Designing a minibinder against a bacterial deaminase-reductase domain

A proline in a helical stretch of the target, with leucines, a histidine and a glutamate close by, marks the site where this binder lays its beta strands. The target is a bacterial bifunctional deaminase-reductase C-terminal domain-containing protein, and the binder is a 73-residue minibinder.

Target sequence: MGKVLVYIASSLDGFIARRDDDISWLDKFSGDSVDYGYTEFMKNVGNAIMGARTYEQSLLHPERLLTSVKNYIITRRVLKTIPGIDTVFWHDSLSDLVATIKKESDLDIFIVGGGQIISRFIDEGLVDEVRQFIVPVILHDGIPLYSQLTREISLDLIDTVKYQTGIVELRYSLNNEQHQ

Starting binder: MSYKEKAEEAFREVKKEYEAKGFKLTIEYSKQIPNGNSIIFYYVVKMEDDRHLFWAEVSEDGVKSELIEVQRR

Folding the sequences together gives this model.
């Protein structure tokens, strides 16, 4: 059975981007020798979900486009689509979206971002696991990963990995049935 | 012409159009991917302080292309 997964980098102080969507602070941690398990992660992903802001950023950074999966963009806005990228716009309930995908696929669902979309999925109890890569930088300001949650959510540690780049990977499962 | 040359020609036509209006267009990034019997070319284009995506899909049947204004800053 496919899982609903978050896979994302954040600063130590919890930001995923600068206020203007800039992520250049990640560049020095990229390299040919370390892919942080991304290739293996994507092997089992059949569907991706993202917000409009994340989608628009991927249009300006085509190396980020997910060409092997069906992409659901959470928005009421009318946005352009491009060839080569399987895109569906969604503005109904998020639980219905997950249920719809699971009826048609046993592959994993990747919640790409941004922070508001990830937070909504978490708050609704729809996320099974979070893989968060803590980047050794304090940004002091930016777009938060977690925001506008309405409850406390218990986590169980699955794994942690220390990378020679100074990045620490944290892998947690979310206990969605014991929310406070 | 090769598929790449056809995509470049399509971009040059858009570039001419905007340069006639006083804009300067420069390519900051390019990527291509196969798509069945076609090749899709993505160009990230800088125009003044804004960036846009130009795409061209090239096949034996011709060229489709579009300059997409993404979010302004």
């Amino acid at each position: 059975m496919g899982k609903v997964l978050v896979y994302i980098a954040s600063s130590l102080d919890g930001f995923i981007a600068r206020r203007d969507d800039d992520i250049s602070w990640l560049d020095k941690f990229s390299g040919d020798s370390v892919d942080y398990g991304y290739t293996e992660f994507m092997k089992n992903v059949g569907n991706a979900i993202m917000g409009a802001r994340t989608y628009e950023q991927s249009l300006l950074h085509p190396e980020r486009l997910l060409t092997s999966v069906k992409n659901y963009i959470i928005t009421r806005r009318v946005l352009k689509t491009i060839p080569g990228i399987d895109t569906v716009f969604w503005h109904d309930s998020l639980s219905d979206l997950v249920a719809t995908i699971k009826k048609e696929s046993d592959l994993d669902i990747f919640i790409v971002g941004g922070g508001q979309i990830i937070s909504r999925f978490i708050d609704e109890g729809l996320v099974d696991e979070v893989r968060q890569f803590i980047v050794p930088v304090i940004l002091h300001d930016g777009i938060p990963l977690y925001s506008q949650l309405t409850r406390e959510i218990s986590l169980d540690l699955i794994d942690t990995v220390k990378y020679q780049t100074g990045i620490v990977e944290l892998r947690y499962s979310l206990n969605n049935e014991q929310h406070q | 012409m090769s598929y790449k040359e056809k995509a470049e020609e399509a971009f040059r036509e858009v570039k001419k159009e905007y340069e006639a209006k006083g804009f300067k267009l420069t390519i900051e990034y390019s990527k291509q991917i196969p798509n069945g019997n076609s090749i899709i070319f993505y160009y990230v284009v800088k125009m003044e302080d804004d960036r846009h995506l130009f795409w061209a899909e090239v096949s034996e049947d011709g060229v489709k292309s579009e300059l997409i204004e993404v979010q302004r800053r």

Every structure and every effect on binding described here is a computational prediction, and none has been measured. Target residues are always labelled as such, and all others belong to the binder.

At the start, Y29, K31, Y42 and V44 surround that proline, target P62, while I40 and W55 rest against target P83 in a separate loop. Each candidate is made from the best design so far and compared with it.

1. Problem: Gain, loss or no change from I40Y? Solution: A predicted loss. On strand 2, I40 rests against target P83. Tyrosine keeps that contact and also reaches target G84, so the contacts alone do not explain the result. The larger ring may fit this loop less comfortably. I40 stays.

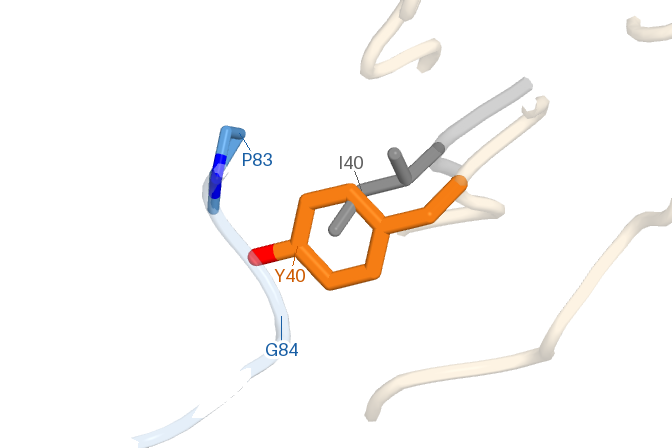
I40Y beside target P83 and G84, with the old side chain in gray, the new one in orange and target residues in blue. Only one of the repeated predictions is pictured each time, with dashes for its possible hydrogen bonds; the discussion ignores those that don't recur across predictions.

2. Problem: Predict the outcome of Y29K on complex formation with the target. Solution: Complex formation is predicted to be favored. On strand 1, tyrosine lies against target P62. Lysine instead forms a hydrogen bond to target H61 and a salt bridge with target E63. A flexible, positively charged side chain probably suits these polar neighbors of the proline better than a ring does. Y29K is carried forward.

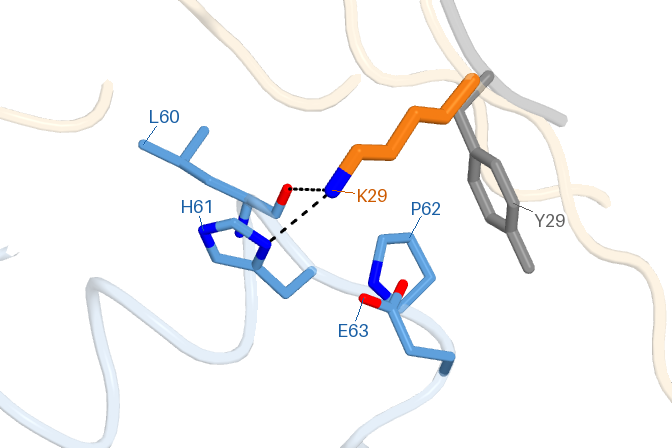
Y29K with target L60, H61, P62 and E63.

3. Problem: How does binding shift, if at all, with the V44D variant? Solution: It is predicted to shift sharply downward. V44, on strand 2, sits against target L60 and P62. Aspartate loses the leucine contact and brings a negative charge close to target E63. Nearby contacts rearrange, and K29 loses its hydrogen bond to target H61. A charge in a nonpolar spot is the likely cost, compounded by repulsion. V44 stays.

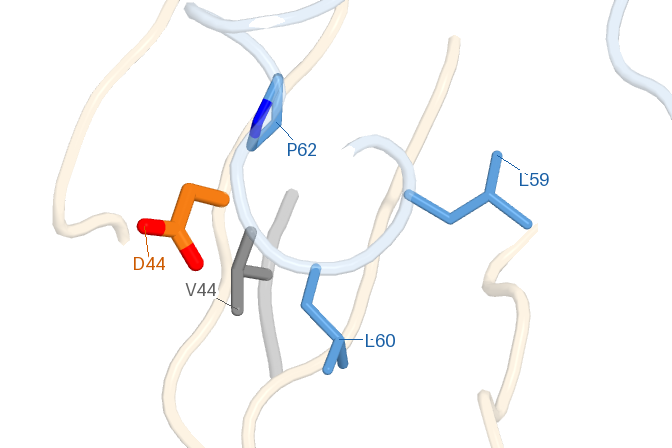
V44D with target L59, L60 and P62.

4. Problem: Is R73N likely to be harmful to binding? Solution: No, it is predicted to be neutral. R73, the last residue of the chain, only grazes target D20, and asparagine only grazes target R53. Elsewhere, I33 settles against target T67 with no evident benefit. This end of the binder seems to contribute little, and the change is not kept.

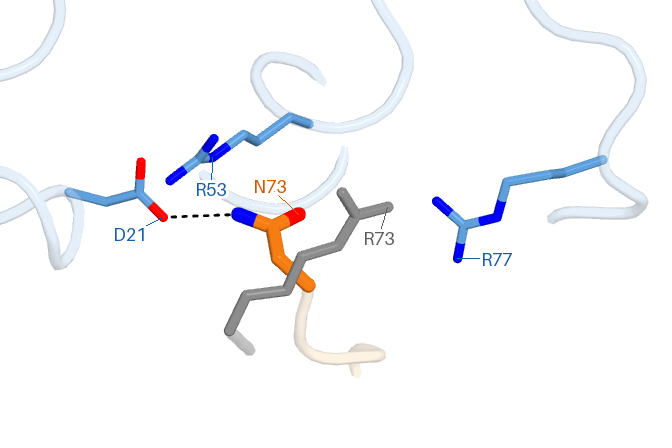
R73N with target D21, R53 and R77.

5. Problem: Assume I33R is introduced. Is binding to the target predicted to drop? Solution: No, it is predicted to rise. On strand 1, isoleucine makes only glancing contact with target T67 and G84. Arginine lies against target T67 and hydrogen-bonds to the backbone of target P62, a bond that K31 gives up. E57 also comes to rest on target P83. A long side chain with a positive tip plausibly suits the backbone carbonyls here. This candidate becomes the best design so far.

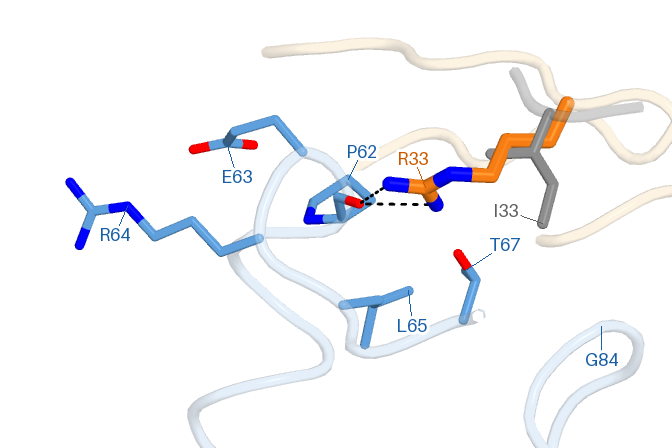
I33R with target P62, L65, T67 and G84 among the residues drawn.

6. Problem: Gain, loss or no change from V44I, E66S and Q71S together? Solution: A large predicted loss. Isoleucine keeps valine's contacts with target L60 and P62. The short serines, however, forfeit the salt bridge from E66 on strand 4 to target K80 and the hydrogen bond from loop residue Q71 to target R77. K29 also loses a hydrogen bond to the backbone of target L60. Lost polar contacts or crowding at position 44 could be responsible, and this candidate cannot separate them. None is kept.

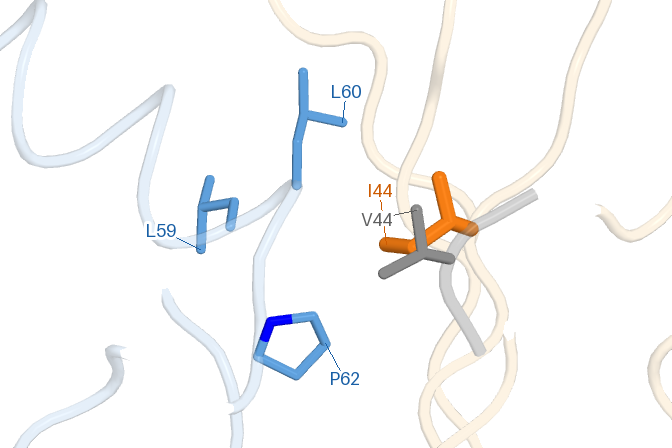
V44I with target L59, L60 and P62.

7. Problem: Predict the outcome of H52Y on complex formation. Solution: It is predicted to leave complex formation unaffected. Histidine and tyrosine alike only brush target L60 from strand 3. Side chains alternate faces along a strand, and R51 and L53 both meet the target, so position 52 probably points mostly away. The best design so far is unchanged.

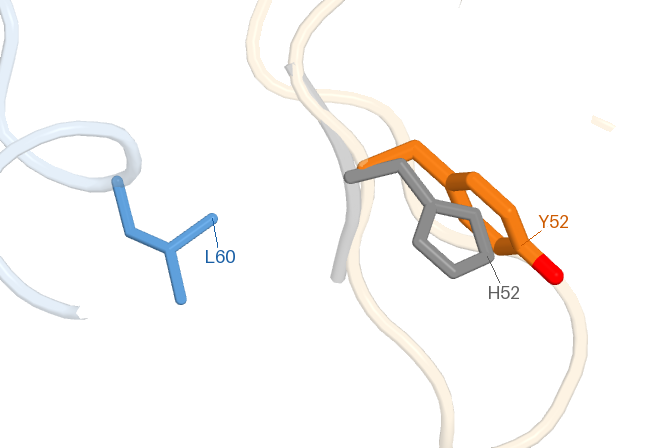
H52Y with target L60.

8. Problem: How does binding shift, if at all, with K29I, I40L and R51A? Solution: It is predicted to shift far downward. Beforehand, K29 bonds with target L60, H61 and E63, I40 meets target P83, and R51 leans on target L60. The candidate cannot be placed reliably on the target, so its new contacts are unknown. Isoleucine cannot make lysine's polar bonds and alanine lacks arginine's reach, but no single change can be blamed. All are discarded.

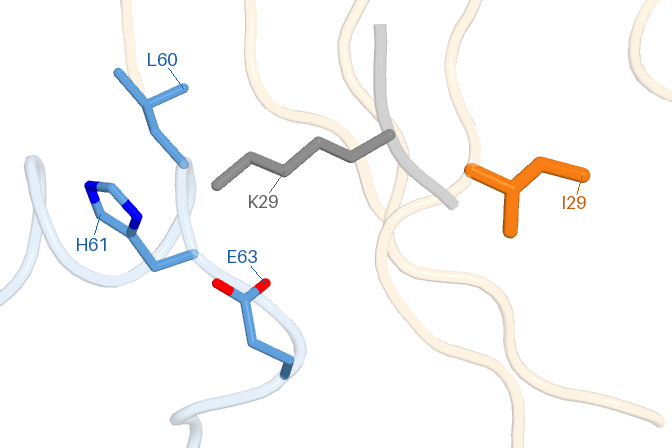
K29I laid onto the earlier design's pose, with target L60, H61 and E63.

9. Problem: Is K29Y likely to be harmful to binding? Solution: Yes, it is predicted to be harmful. The restored tyrosine lies against target P62 and E63. It gives up lysine's salt bridge with that glutamate, along with the hydrogen bonds to target H61 and the backbone of target L60. As in candidate 2, these polar contacts appear to be worth more than ring packing. K29 stays.

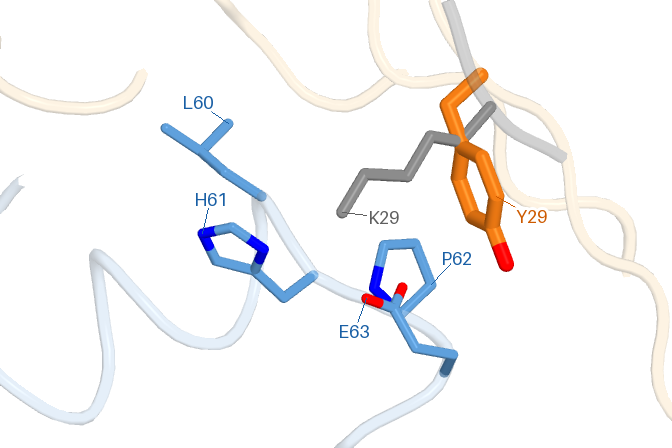
K29Y with target L60, H61, P62 and E63.

10. Problem: Assume N35L is introduced. Is binding predicted to drop? Solution: No, it is predicted to stay level. N35, on strand 1, hardly reaches target G84. Leucine rests against both target P83 and G84, but E57 loses its contact with that proline. One peripheral contact may simply replace another. The change is not kept.

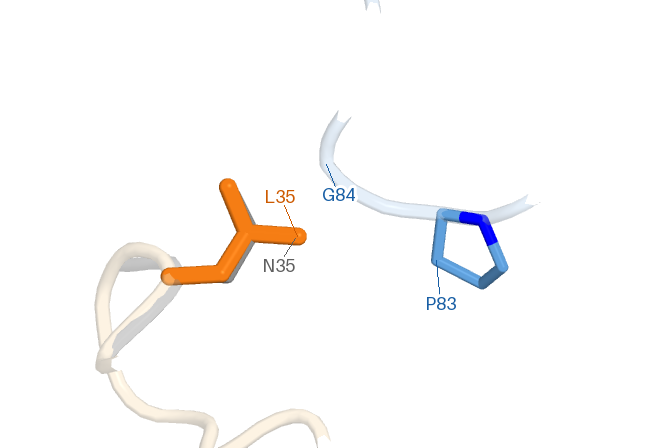
N35L with target P83 and G84.

11. Problem: Gain, loss or no change from K31Y, R33K and R51K together? Solution: No change is predicted. Y31 keeps the contact with target P62 and adds target E63. K33 still meets target T67 but lacks arginine's hydrogen bond to the backbone of target P62, while K51 keeps the contact with target L60. Lysine may be an adequate substitute for arginine, or small gains and losses may cancel. None is carried forward.

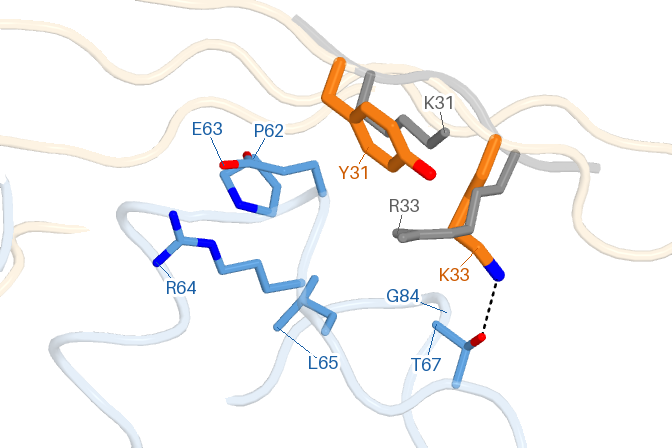
R33K and K31Y with target P62, E63 and T67 among the residues drawn.

12. Problem: Predict the outcome of R33F on complex formation. Solution: Complex formation is predicted to be disfavored. Phenylalanine contacts target T67, G84 and I85 but cannot hydrogen-bond to the backbone of target P62. K31 picks up that bond, yet K29 and Y42 lose theirs to the backbones of target L60 and P83, respectively. Together with candidate 5, this suggests that position 33 prefers a long, positive side chain to a hydrophobic one. R33 stays.

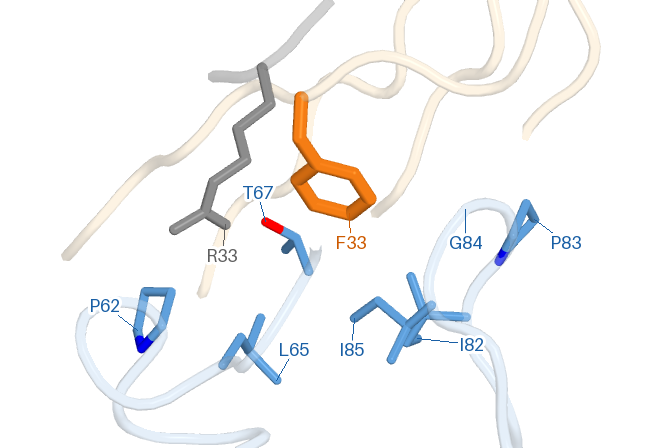
R33F with target P62, T67, G84 and I85 among the residues drawn.

13. Problem: Can you tell how binding shifts, if at all, with K29N, L53F and V70R? Solution: It shifts downward in the prediction. Asparagine reduces lysine's polar network to hydrogen bonding with target E63. F53 meets target L59 and I82 as leucine does. In the loop, R70 trades valine's packing against target E56, L59 and L60 for a salt bridge with target D21. Losing K29 is a plausible cost given the earlier candidates, but the effects are not isolated. The candidate is set aside.

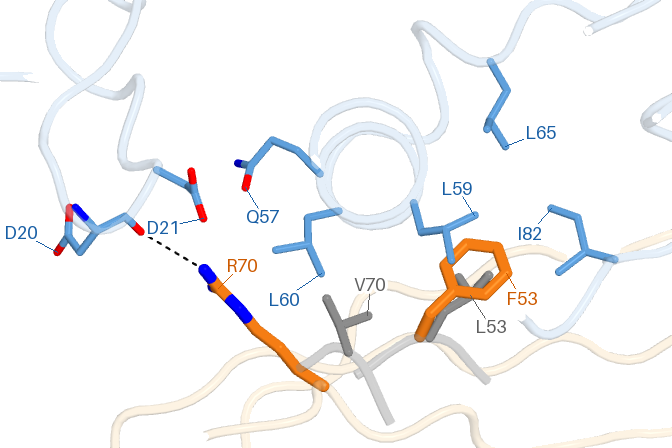
V70R and L53F with target D21, L59, L60 and I82 among the residues drawn.

14. Problem: Is V44S likely to be harmful to binding? Solution: Yes, it is predicted to be very harmful. Serine still touches target P62 but replaces valine's packing against target L60 with a hydrogen bond to its backbone. K29 loses its hydrogen bonds to target L60 and H61, and R33 moves its backbone bond from target P62 to target G84. Serine is uncharged, so repulsion cannot explain both this result and V44D. The likelier shared cause is lost nonpolar packing. V44 stays.

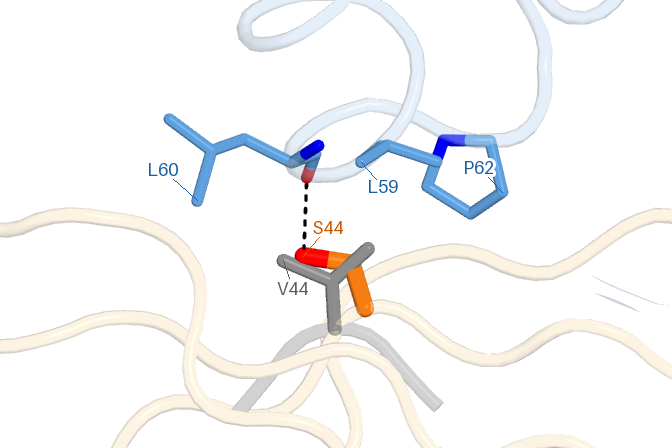
V44S with target L59, L60 and P62.

15. Problem: Assume E28L, K31H and H52Y are introduced. Is binding predicted to drop? Solution: No, it is predicted to rise. On strand 1, position 28 has no lasting target contact before or after, while H31 keeps target P62 and adds target E63. Y52 only skims target L60, and Y42 loses contact with target I82. H52Y alone is neutral in candidate 7, and Y31 makes the same contacts as H31 in the neutral candidate 11, so the contacts do not clearly explain the gain. All three changes are carried forward.

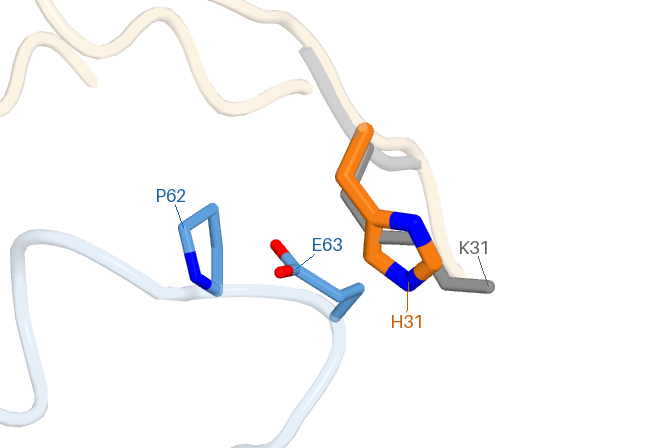
K31H with target P62 and E63.

16. Problem: Gain, loss or no change from E57Y? Solution: No change is predicted. E57, on strand 3, now only brushes target P83, whereas tyrosine lies against it. As with N35L, extra packing on this target loop seems to add little. E57 stays.

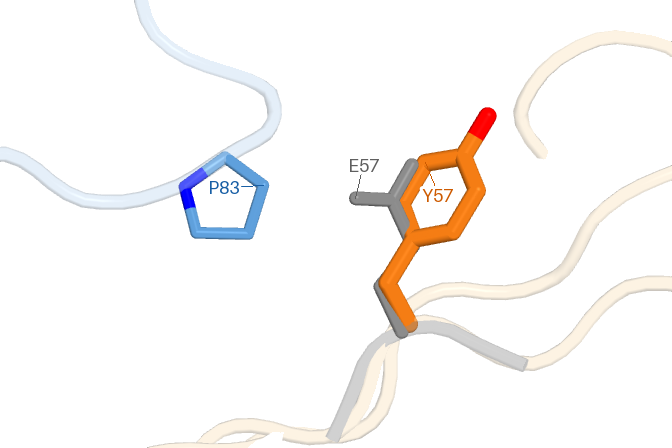
E57Y with target P83.

17. Problem: Predict the outcome of K29Y on complex formation, now with L28, H31 and Y52 in place. Solution: Complex formation is predicted to be disfavored. Tyrosine rests on target P62 and this time keeps the hydrogen bond to the backbone of target L60. It still loses the hydrogen bond to target H61 and the salt bridge with target E63, which suggests that these give lysine its advantage. K29 stays.

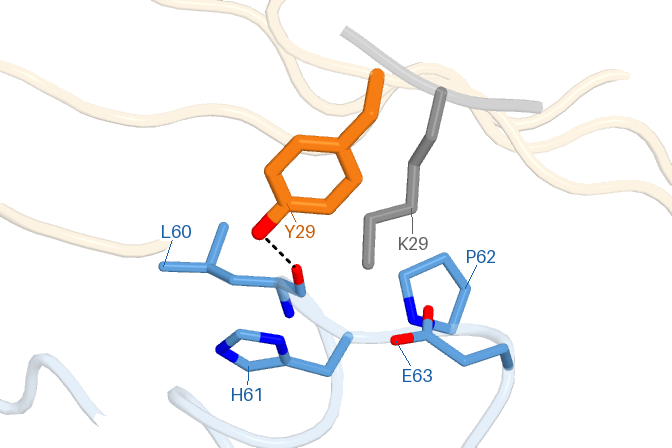
K29Y with target L60, H61, P62 and E63.

The best design overall is candidate 15, which carries E28L, Y29K, K31H, I33R and H52Y. It is predicted to bind far better than the starting design, and its interface is modelled with confidence.

Final binder: MSYKEKAEEAFREVKKEYEAKGFKLTILKSHQRPNGNSIIFYYVVKMEDDRYLFWAEVSEDGVKSELIEVQRR

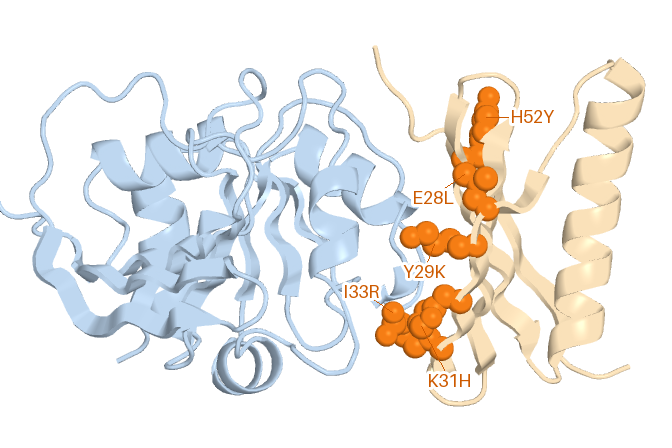
The whole final complex, with the target in pale blue, the binder in pale orange and side chains that differ from the start as orange spheres.

The predictions favor a nonpolar center bordered by well-placed polar contacts. Position 44 wants a compact hydrophobic side chain, valine, against target L60 and P62. Position 29 does best with lysine reaching target H61 and E63. Position 33 favors a long, positive side chain, with arginine meeting target T67 and the backbone of target P62.

Around these, H31 and Y42 cover target P62, while I40, L53 and W55 cover target I82 and P83. R51 and V70 lie against target L60, and E66 and I68 meet target K80. These contacts are worth preserving, though most are not tested singly.

The predictions argue against aspartate or serine at position 44, tyrosine at 29 or 40, and hydrophobic side chains at 33. They also give no reward for extra bulk around target P83, where added contact does not improve predicted binding.